# Shaping a minibinder against YtxJ

The starting design is a 69-residue helical minibinder that sits against the bacterial bacillithiol system redox-active protein YtxJ, mainly through its second and third helices. Every structure and outcome here comes from computer prediction, with nothing measured at the bench.

Target: MKNISTIHSIADWETLKQQIPSYGLLVFKFSPRCPISRSVERDFDDWCAQLADDTALACAKVDVVGTRDVSRHLAKELNVRHESPQAIWMTPDQQVAWHASHRSINPNALNTQLEKRQG

Starting binder: QSFENMTPEEQEIYLGLLKDDFRAARPRTIAAYRRVIRNFLKEDGMDEPTEQDVDQYLRAYMEWMRARQ

Modelled complex:
Amino acid sequence: MKNISTIHSIADWETLKQQIPSYGLLVFKFSPRCPISRSVERDFDDWCAQLADDTALACAKVDVVGTRDVSRHLAKELNVRHESPQAIWMTPDQQVAWHASHRSINPNALNTQLEKRQG
Amino acid sequence: QSFENMTPEEQEIYLGLLKDDFRAARPRTIAAYRRVIRNFLKEDGMDEPTEQDVDQYLRAYMEWMRARQ
């Protein structure tokens, strides 16, 4: 089961970017106010829980309301228009390989992205 | 367009938005409902929501509502 860290500050984000594993850093932006986010977050958590502990993927979350400064920083830095829920997959060289929003974040899409990194 | 003049399908979309999900006062027109969604998107971190952002969210919301059945 992969741990999912919470990014509480821009400093947390900078630390994560310096340690991206070979399969990447998967960031999930969620809103406690958005009903779509709550549903998709459960699917995201379940998907992460099915990963082997030694999978070379870091998983992280951002509360877009509680830590708005982090959310806005990510959108600007990564040049990905903010949405929630939103998943962003980063490579070790700190490039965005894939992003999706709302119900486009699903196990099939996440499996496809993982397979691209494994192969 | 006032709510009373919408099709039943349109009414179902906007009635779904009256649930506590958005906690808005009860709007009386499509324009008022769209303003509720635009304000929600802004509070949710989208600095300048466009009409396209509102349309995309409404579509995603309806797909999510259907999947819950």
């Amino acid at each position: 089961m992969k741990n999912i860290s919470t990014i509480h500050s821009i400093a947390d984000w900078e630390t994560l970017k310096q340690q991206i594993p070979s399969y990447g850093l998967l960031v999930f932006k969620f809103s406690p106010r958005c009903p779509i986010s709550r549903s998709v977050e459960r699917d995201f958590d379940d998907w992460c829980a099915q990963l082997a502990d030694d999978t070379a993927l870091a998983c992280a979350k951002v509360d877009v309301v509680g830590t708005r400064d982090v959310s806005r920083h990510l959108a600007k830095e990564l040049n990905v228009r903010h949405e929630s829920p939103q998943a962003i997959w980063m490579t070790p060289d700190q490039q965005v390989a894939w992003h999706a929003s709302h119900r486009s974040i699903n196990p099939n899409a996440l499996n496809t992205q993982l397979e691209k990194r494994q192969g | 367009q006032s709510f009373e003049n919408m099709t039943p399908e349109e009414q179902e979309i906007y009635l779904g938005l009256l649930k506590d999900d958005f906690r808005a006062a009860r709007p009386r027109t499509i324009a008022a409902y769209r303003r509720v969604i635009r304000n929600f998107l802004k509070e949710d971190g989208m600095d300048e929501p466009t009409e396209q952002d509102v349309d995309q969210y409404l579509r995603a919301y309806m797909e999510w509502m259907r999947a819950r059945q």

The binder's F40, Y57, Y61 and W64 cover the target's R33–I36 stretch, while its D44 hydrogen-bonds to target S31, S84 and H82. Binder E43, D47 and D53 form salt bridges with target R33, R72 and R81, respectively.

## 1. K42Q, G45Q and M46Y

What happens when the binder's helix 2 and the following loop change together? The candidate ranks lower and is dropped. M46 had rested against target H82, with K42 and G45 grazing target R68. The new binder cannot be placed reliably, so the cause stays unclear.

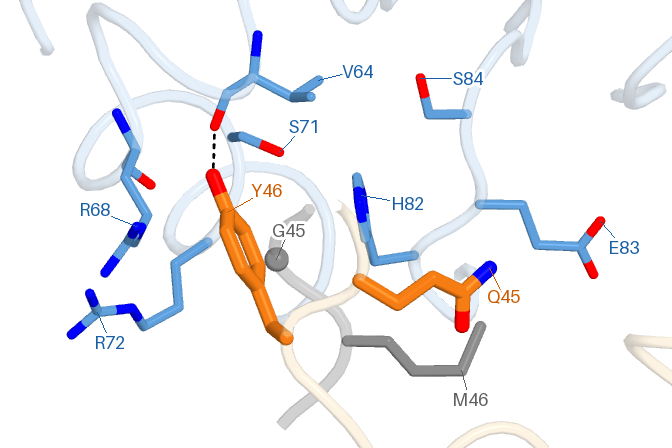
M46Y and G45Q near target R68, R72 and H82, with old side chains gray, new ones orange and target residues blue. In every panel, a dashed line is a polar contact in that particular model; the discussion ignores those that don't recur across predictions.

## 2. D44S, Y57F and E63K

How do these mutations across helices 2 and 3 fare? The ranking is about level, and the starting design stays. The pose shifts: S44 keeps only a backbone hydrogen bond to target S31, F57 leaves target C34 and I36, and K63 makes no lasting contact.

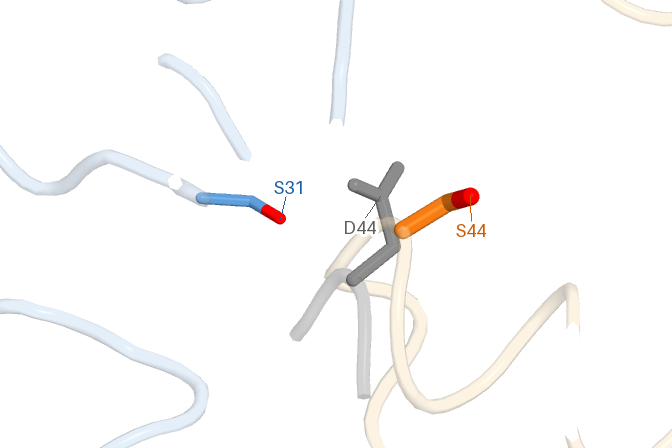
D44S beside target S31, with the old binder overlaid on the new pose.

## 3. K42R

Does it matter which positive residue occupies this helix 2 position? K42R brings a predicted gain and is kept. Lysine only brushed target R68, whereas arginine makes a backbone hydrogen bond to it, perhaps steadying this end of the helix.

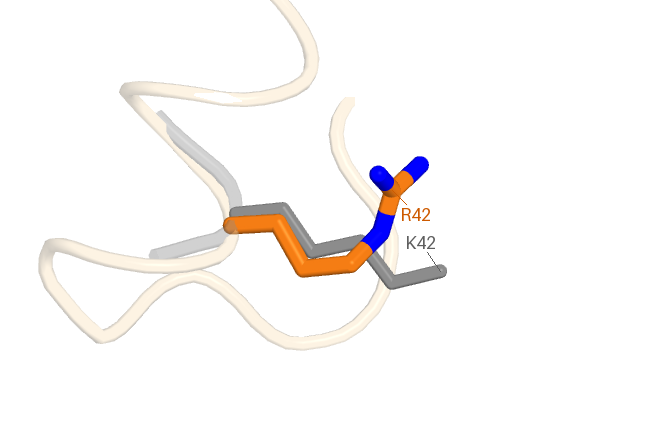
K42R, with no target residue close enough to draw.

## 4. E43Q, E63D and W64Y

What about a neutral residue in helix 2 and smaller ones in helix 3? The candidate is superior by the score, and all three mutations carry forward. The shorter D63 forms a salt bridge with target R103, which E63 only skimmed. That may outweigh Q43 giving up the bridge to target R33, and Y64 keeping target P35 and I36 but losing S39 and R103.

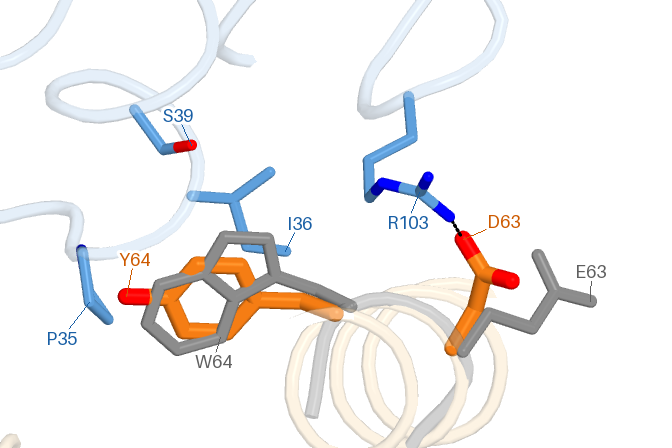
W64Y and E63D beside target P35, I36, S39 and R103.

## 5. F40Y, Q43S and A60I

How does the interface take two hydroxyl groups and a branched side chain? The result is a large predicted loss, with no dependable pose. F40 had lain against target R33 and C34, Q43 near R33, and A60 against H102. Crowding at 40 or 60 is plausible but unproven.

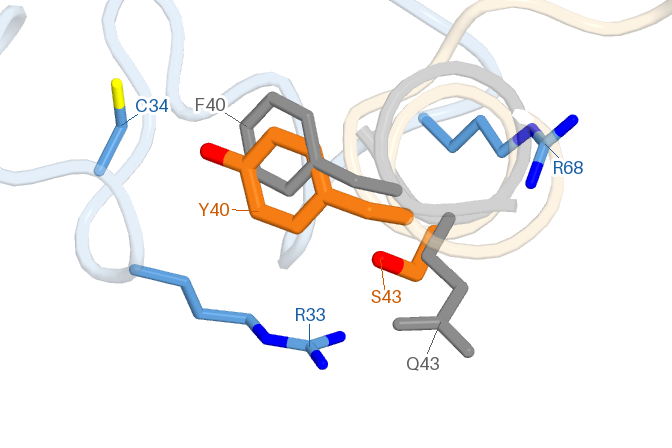
F40Y and Q43S near target R33, C34 and R68.

## 6. D47S, E48D and Y64I

What follows from trimming two loop residues and a helix 3 ring? The candidate ranks far lower, and its placement is uncertain. D47 had bridged to target R68 and R72, and Y64 had covered target P35 and I36, so either removal could matter. E48 had only grazed target R81.

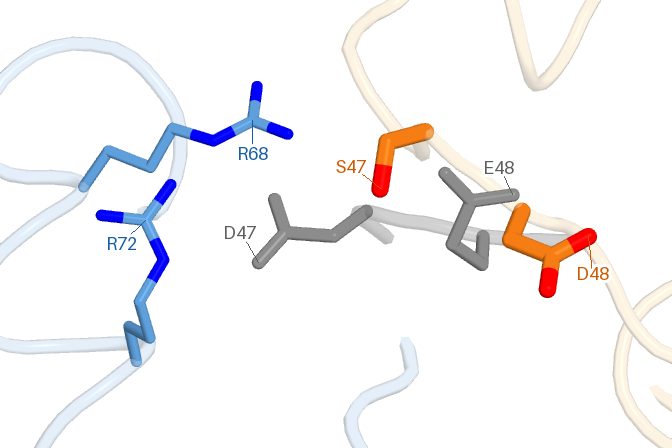
D47S and E48D near target R68 and R72, with the variant overlaid on the earlier pose.

## 7. Q56K and M62L

Does helix 3 suit a lysine and a leucine? The candidate is expected to be a stronger binder and becomes the best design so far. Q56 hardly reached target E83, but K56 lies against it in a salt bridge. Position 62 stays off the target, making the charge pair the likelier explanation.

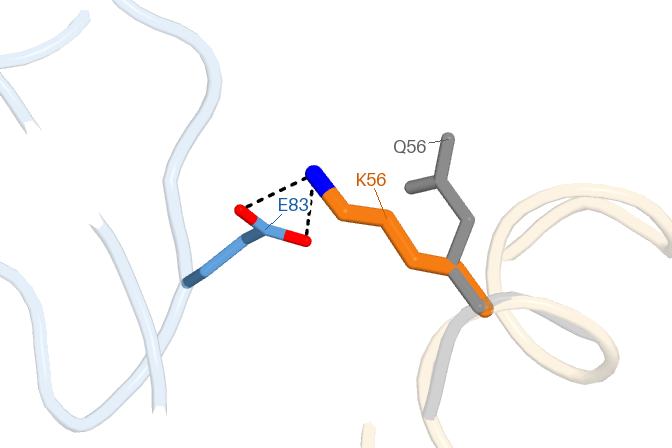
Q56K beside target E83.

## 8. E48Q, A60D and A67L

What if the loop loses an acid while helix 3 gains an acid and a leucine? The candidate is far inferior by the score. D60 hydrogen-bonds to target H102, L67 leans on target R103, and Q48 still grazes target R81. However, binder D63 loses its bridge to R103, which may cost more than the new contacts supply.

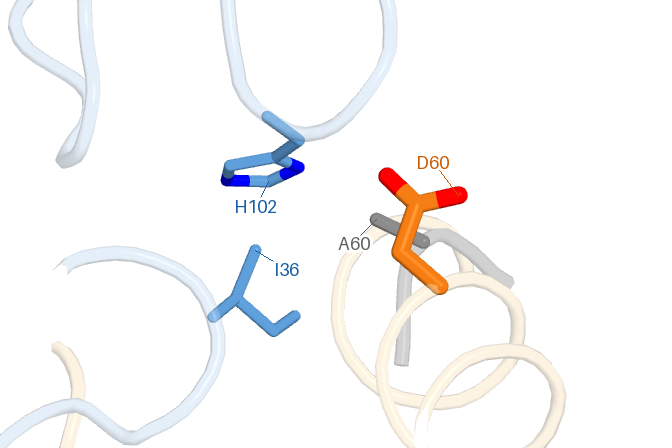
A60D near target I36 and H102.

## 9. R23E and E51D

How do a charge reversal in a loop and a shorter acid in helix 3 compare? They give a predicted loss. Neither position holds the target, before or after. Binder E48 gains a backbone hydrogen bond to target R81 while binder F22 leaves target P35, suggesting an indirect effect.

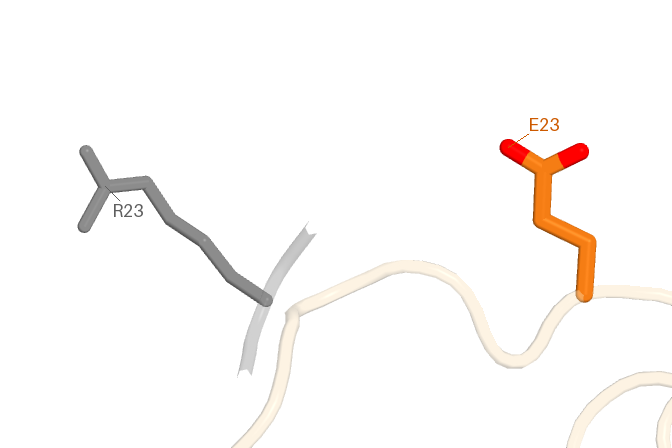
R23E, with the old binder overlaid on the new pose and no target residue close enough to draw.

## 10. F22L and K56R

Do similar side chains serve at these loop and helix 3 positions? The score is essentially unchanged, and neither mutation is kept. R56 preserves the bridge to target E83. L22 meets target P35 more lightly than phenylalanine did, while binder E48 picks up a backbone hydrogen bond to target R81.

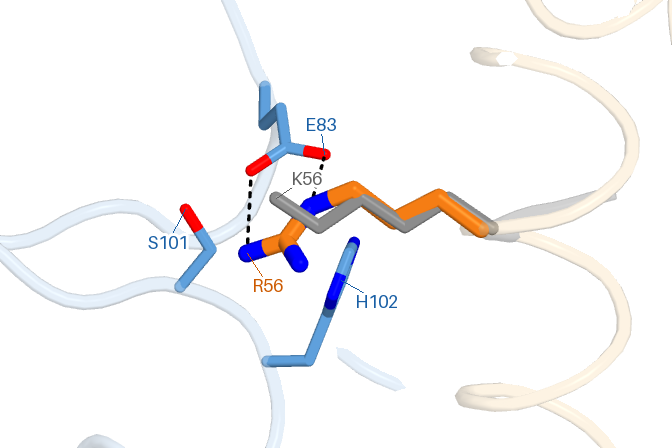
K56R near target E83, S101 and H102.

## 11. D53H

What does histidine do early in helix 3? The candidate is expected to be a much weaker binder, and no trustworthy pose emerges. D53 had paired with target R81, and a mostly neutral ring cannot supply that negative charge. This lone mutation suggests the bridge is an anchor.

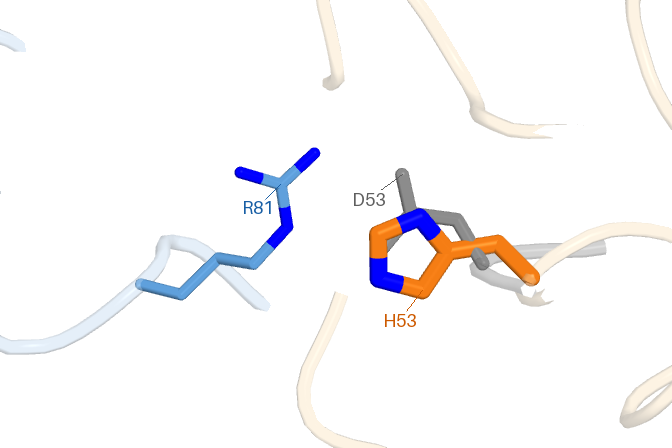
D53H beside target R81, with the variant overlaid on the earlier pose.

## 12. F3V, E48D and M65L

What comes of mutations near the N-terminus, in a loop and in helix 3? The candidate ranks higher, and all three are kept. Positions 3 and 65 stay off the target, D48 grazes target R81 as E48 did, and binder D20 replaces D21 against target P35. These contacts do not explain the gain.

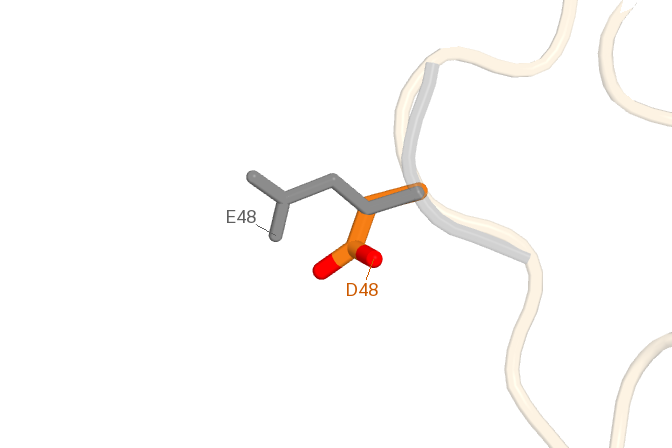
E48D, with no target residue close enough to draw.

## 13. Y14F and T29M

How do less polar residues fare in helix 1 and a loop? The candidate is inferior by the score. Neither position engages the target, yet binder D20 and F22 both leave target P35, perhaps because their segment shifts.

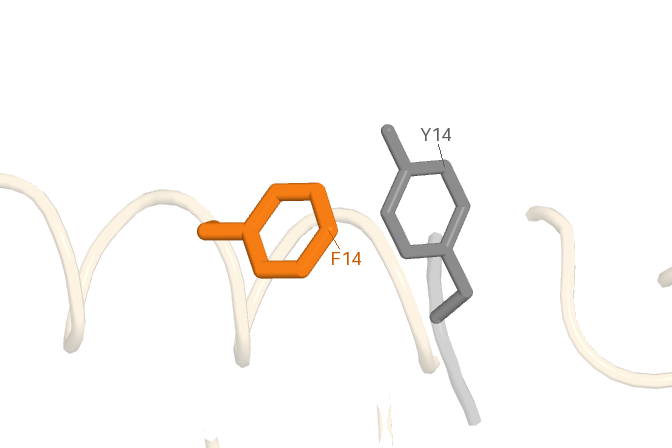
Y14F, with the old binder overlaid on the new pose and no target residue close enough to draw.

## 14. A31E

What does an added acid do in helix 2? It ranks lower than the best design so far. Neither side chain holds the target. Binder D21 replaces D20 at target P35 and binder Y57 reaches target H102, but neither shift clearly explains the result.

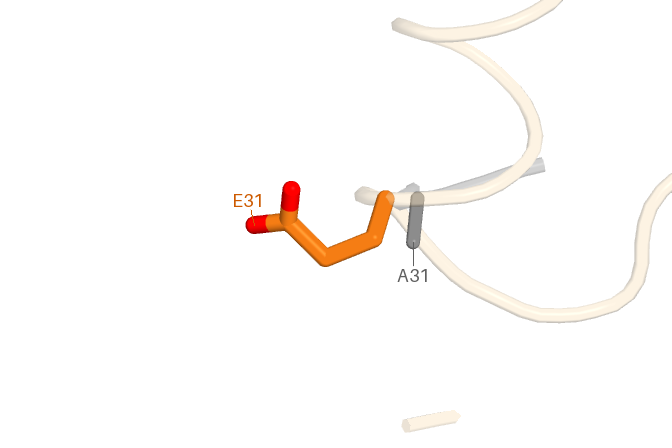
A31E, with no target residue close enough to draw.

## 15. D47R

What if this loop residue switches charge? The predicted loss is large. D47 had bridged to target R68 and R72, whereas R47 puts positive charge beside R72, probably turning attraction into repulsion. The backbone hydrogen bond to R68 also passes from binder R42 to Q43.

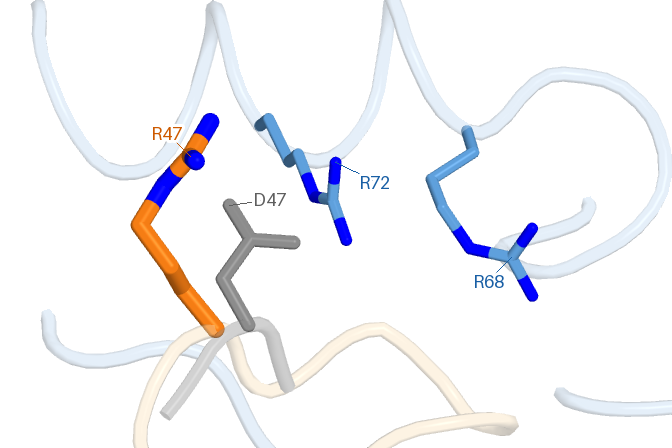
D47R beside target R68 and R72.

## 16. A32I, N39K and D63E

How do two helix 2 mutations combine with a longer acid in helix 3? The candidate ranks far lower. I32 and K39 stay off the target, and E63 keeps the bridge to target R103 but loses close packing. Binder K56 and Y57 reach target H102, while F22, Q43 and D44 lose contacts with target P35, R33 and S84, respectively. No single mutation can be blamed.

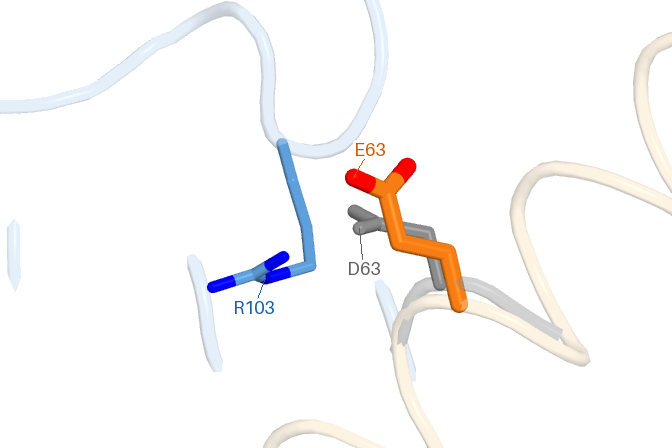
D63E beside target R103.

## What YtxJ wants from a binder

Candidate 12 is the best overall, ranking far above the start with a confidently predicted interface. It carries F3V, K42R, E43Q, E48D, Q56K, M62L, E63D, W64Y and M65L.

Final binder: QSVENMTPEEQEIYLGLLKDDFRAARPRTIAAYRRVIRNFLRQDGMDDPTEQDVDKYLRAYLDYLRARQ

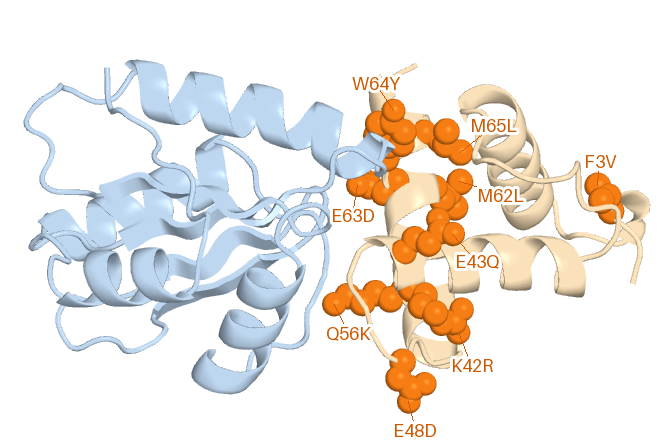
The final complex, with the target pale blue, the binder pale orange and side chains differing from the start as orange spheres.

The predictions favor matched charges. The clearest cases are aspartate at binder 47, facing target R68 and R72, and at 53, facing target R81. They also support aspartate at 63 for target R103, lysine or arginine at 56 for target E83, and arginine at 42 for a backbone hydrogen bond to R68.

The best model covers the target's R33–I36 stretch with aromatic binder residues F22, F40, Y57, Y61 and Y64, and sets a small A60 against target H102. Binder D44 supplies hydrogen bonds near target S31 and S84, though a level-ranking candidate has serine there.

The predictions argue against removing the acids at 47 and 53 and, more tentatively, against enlarging 60 or pulling the binder's D20–F22 segment away from target P35.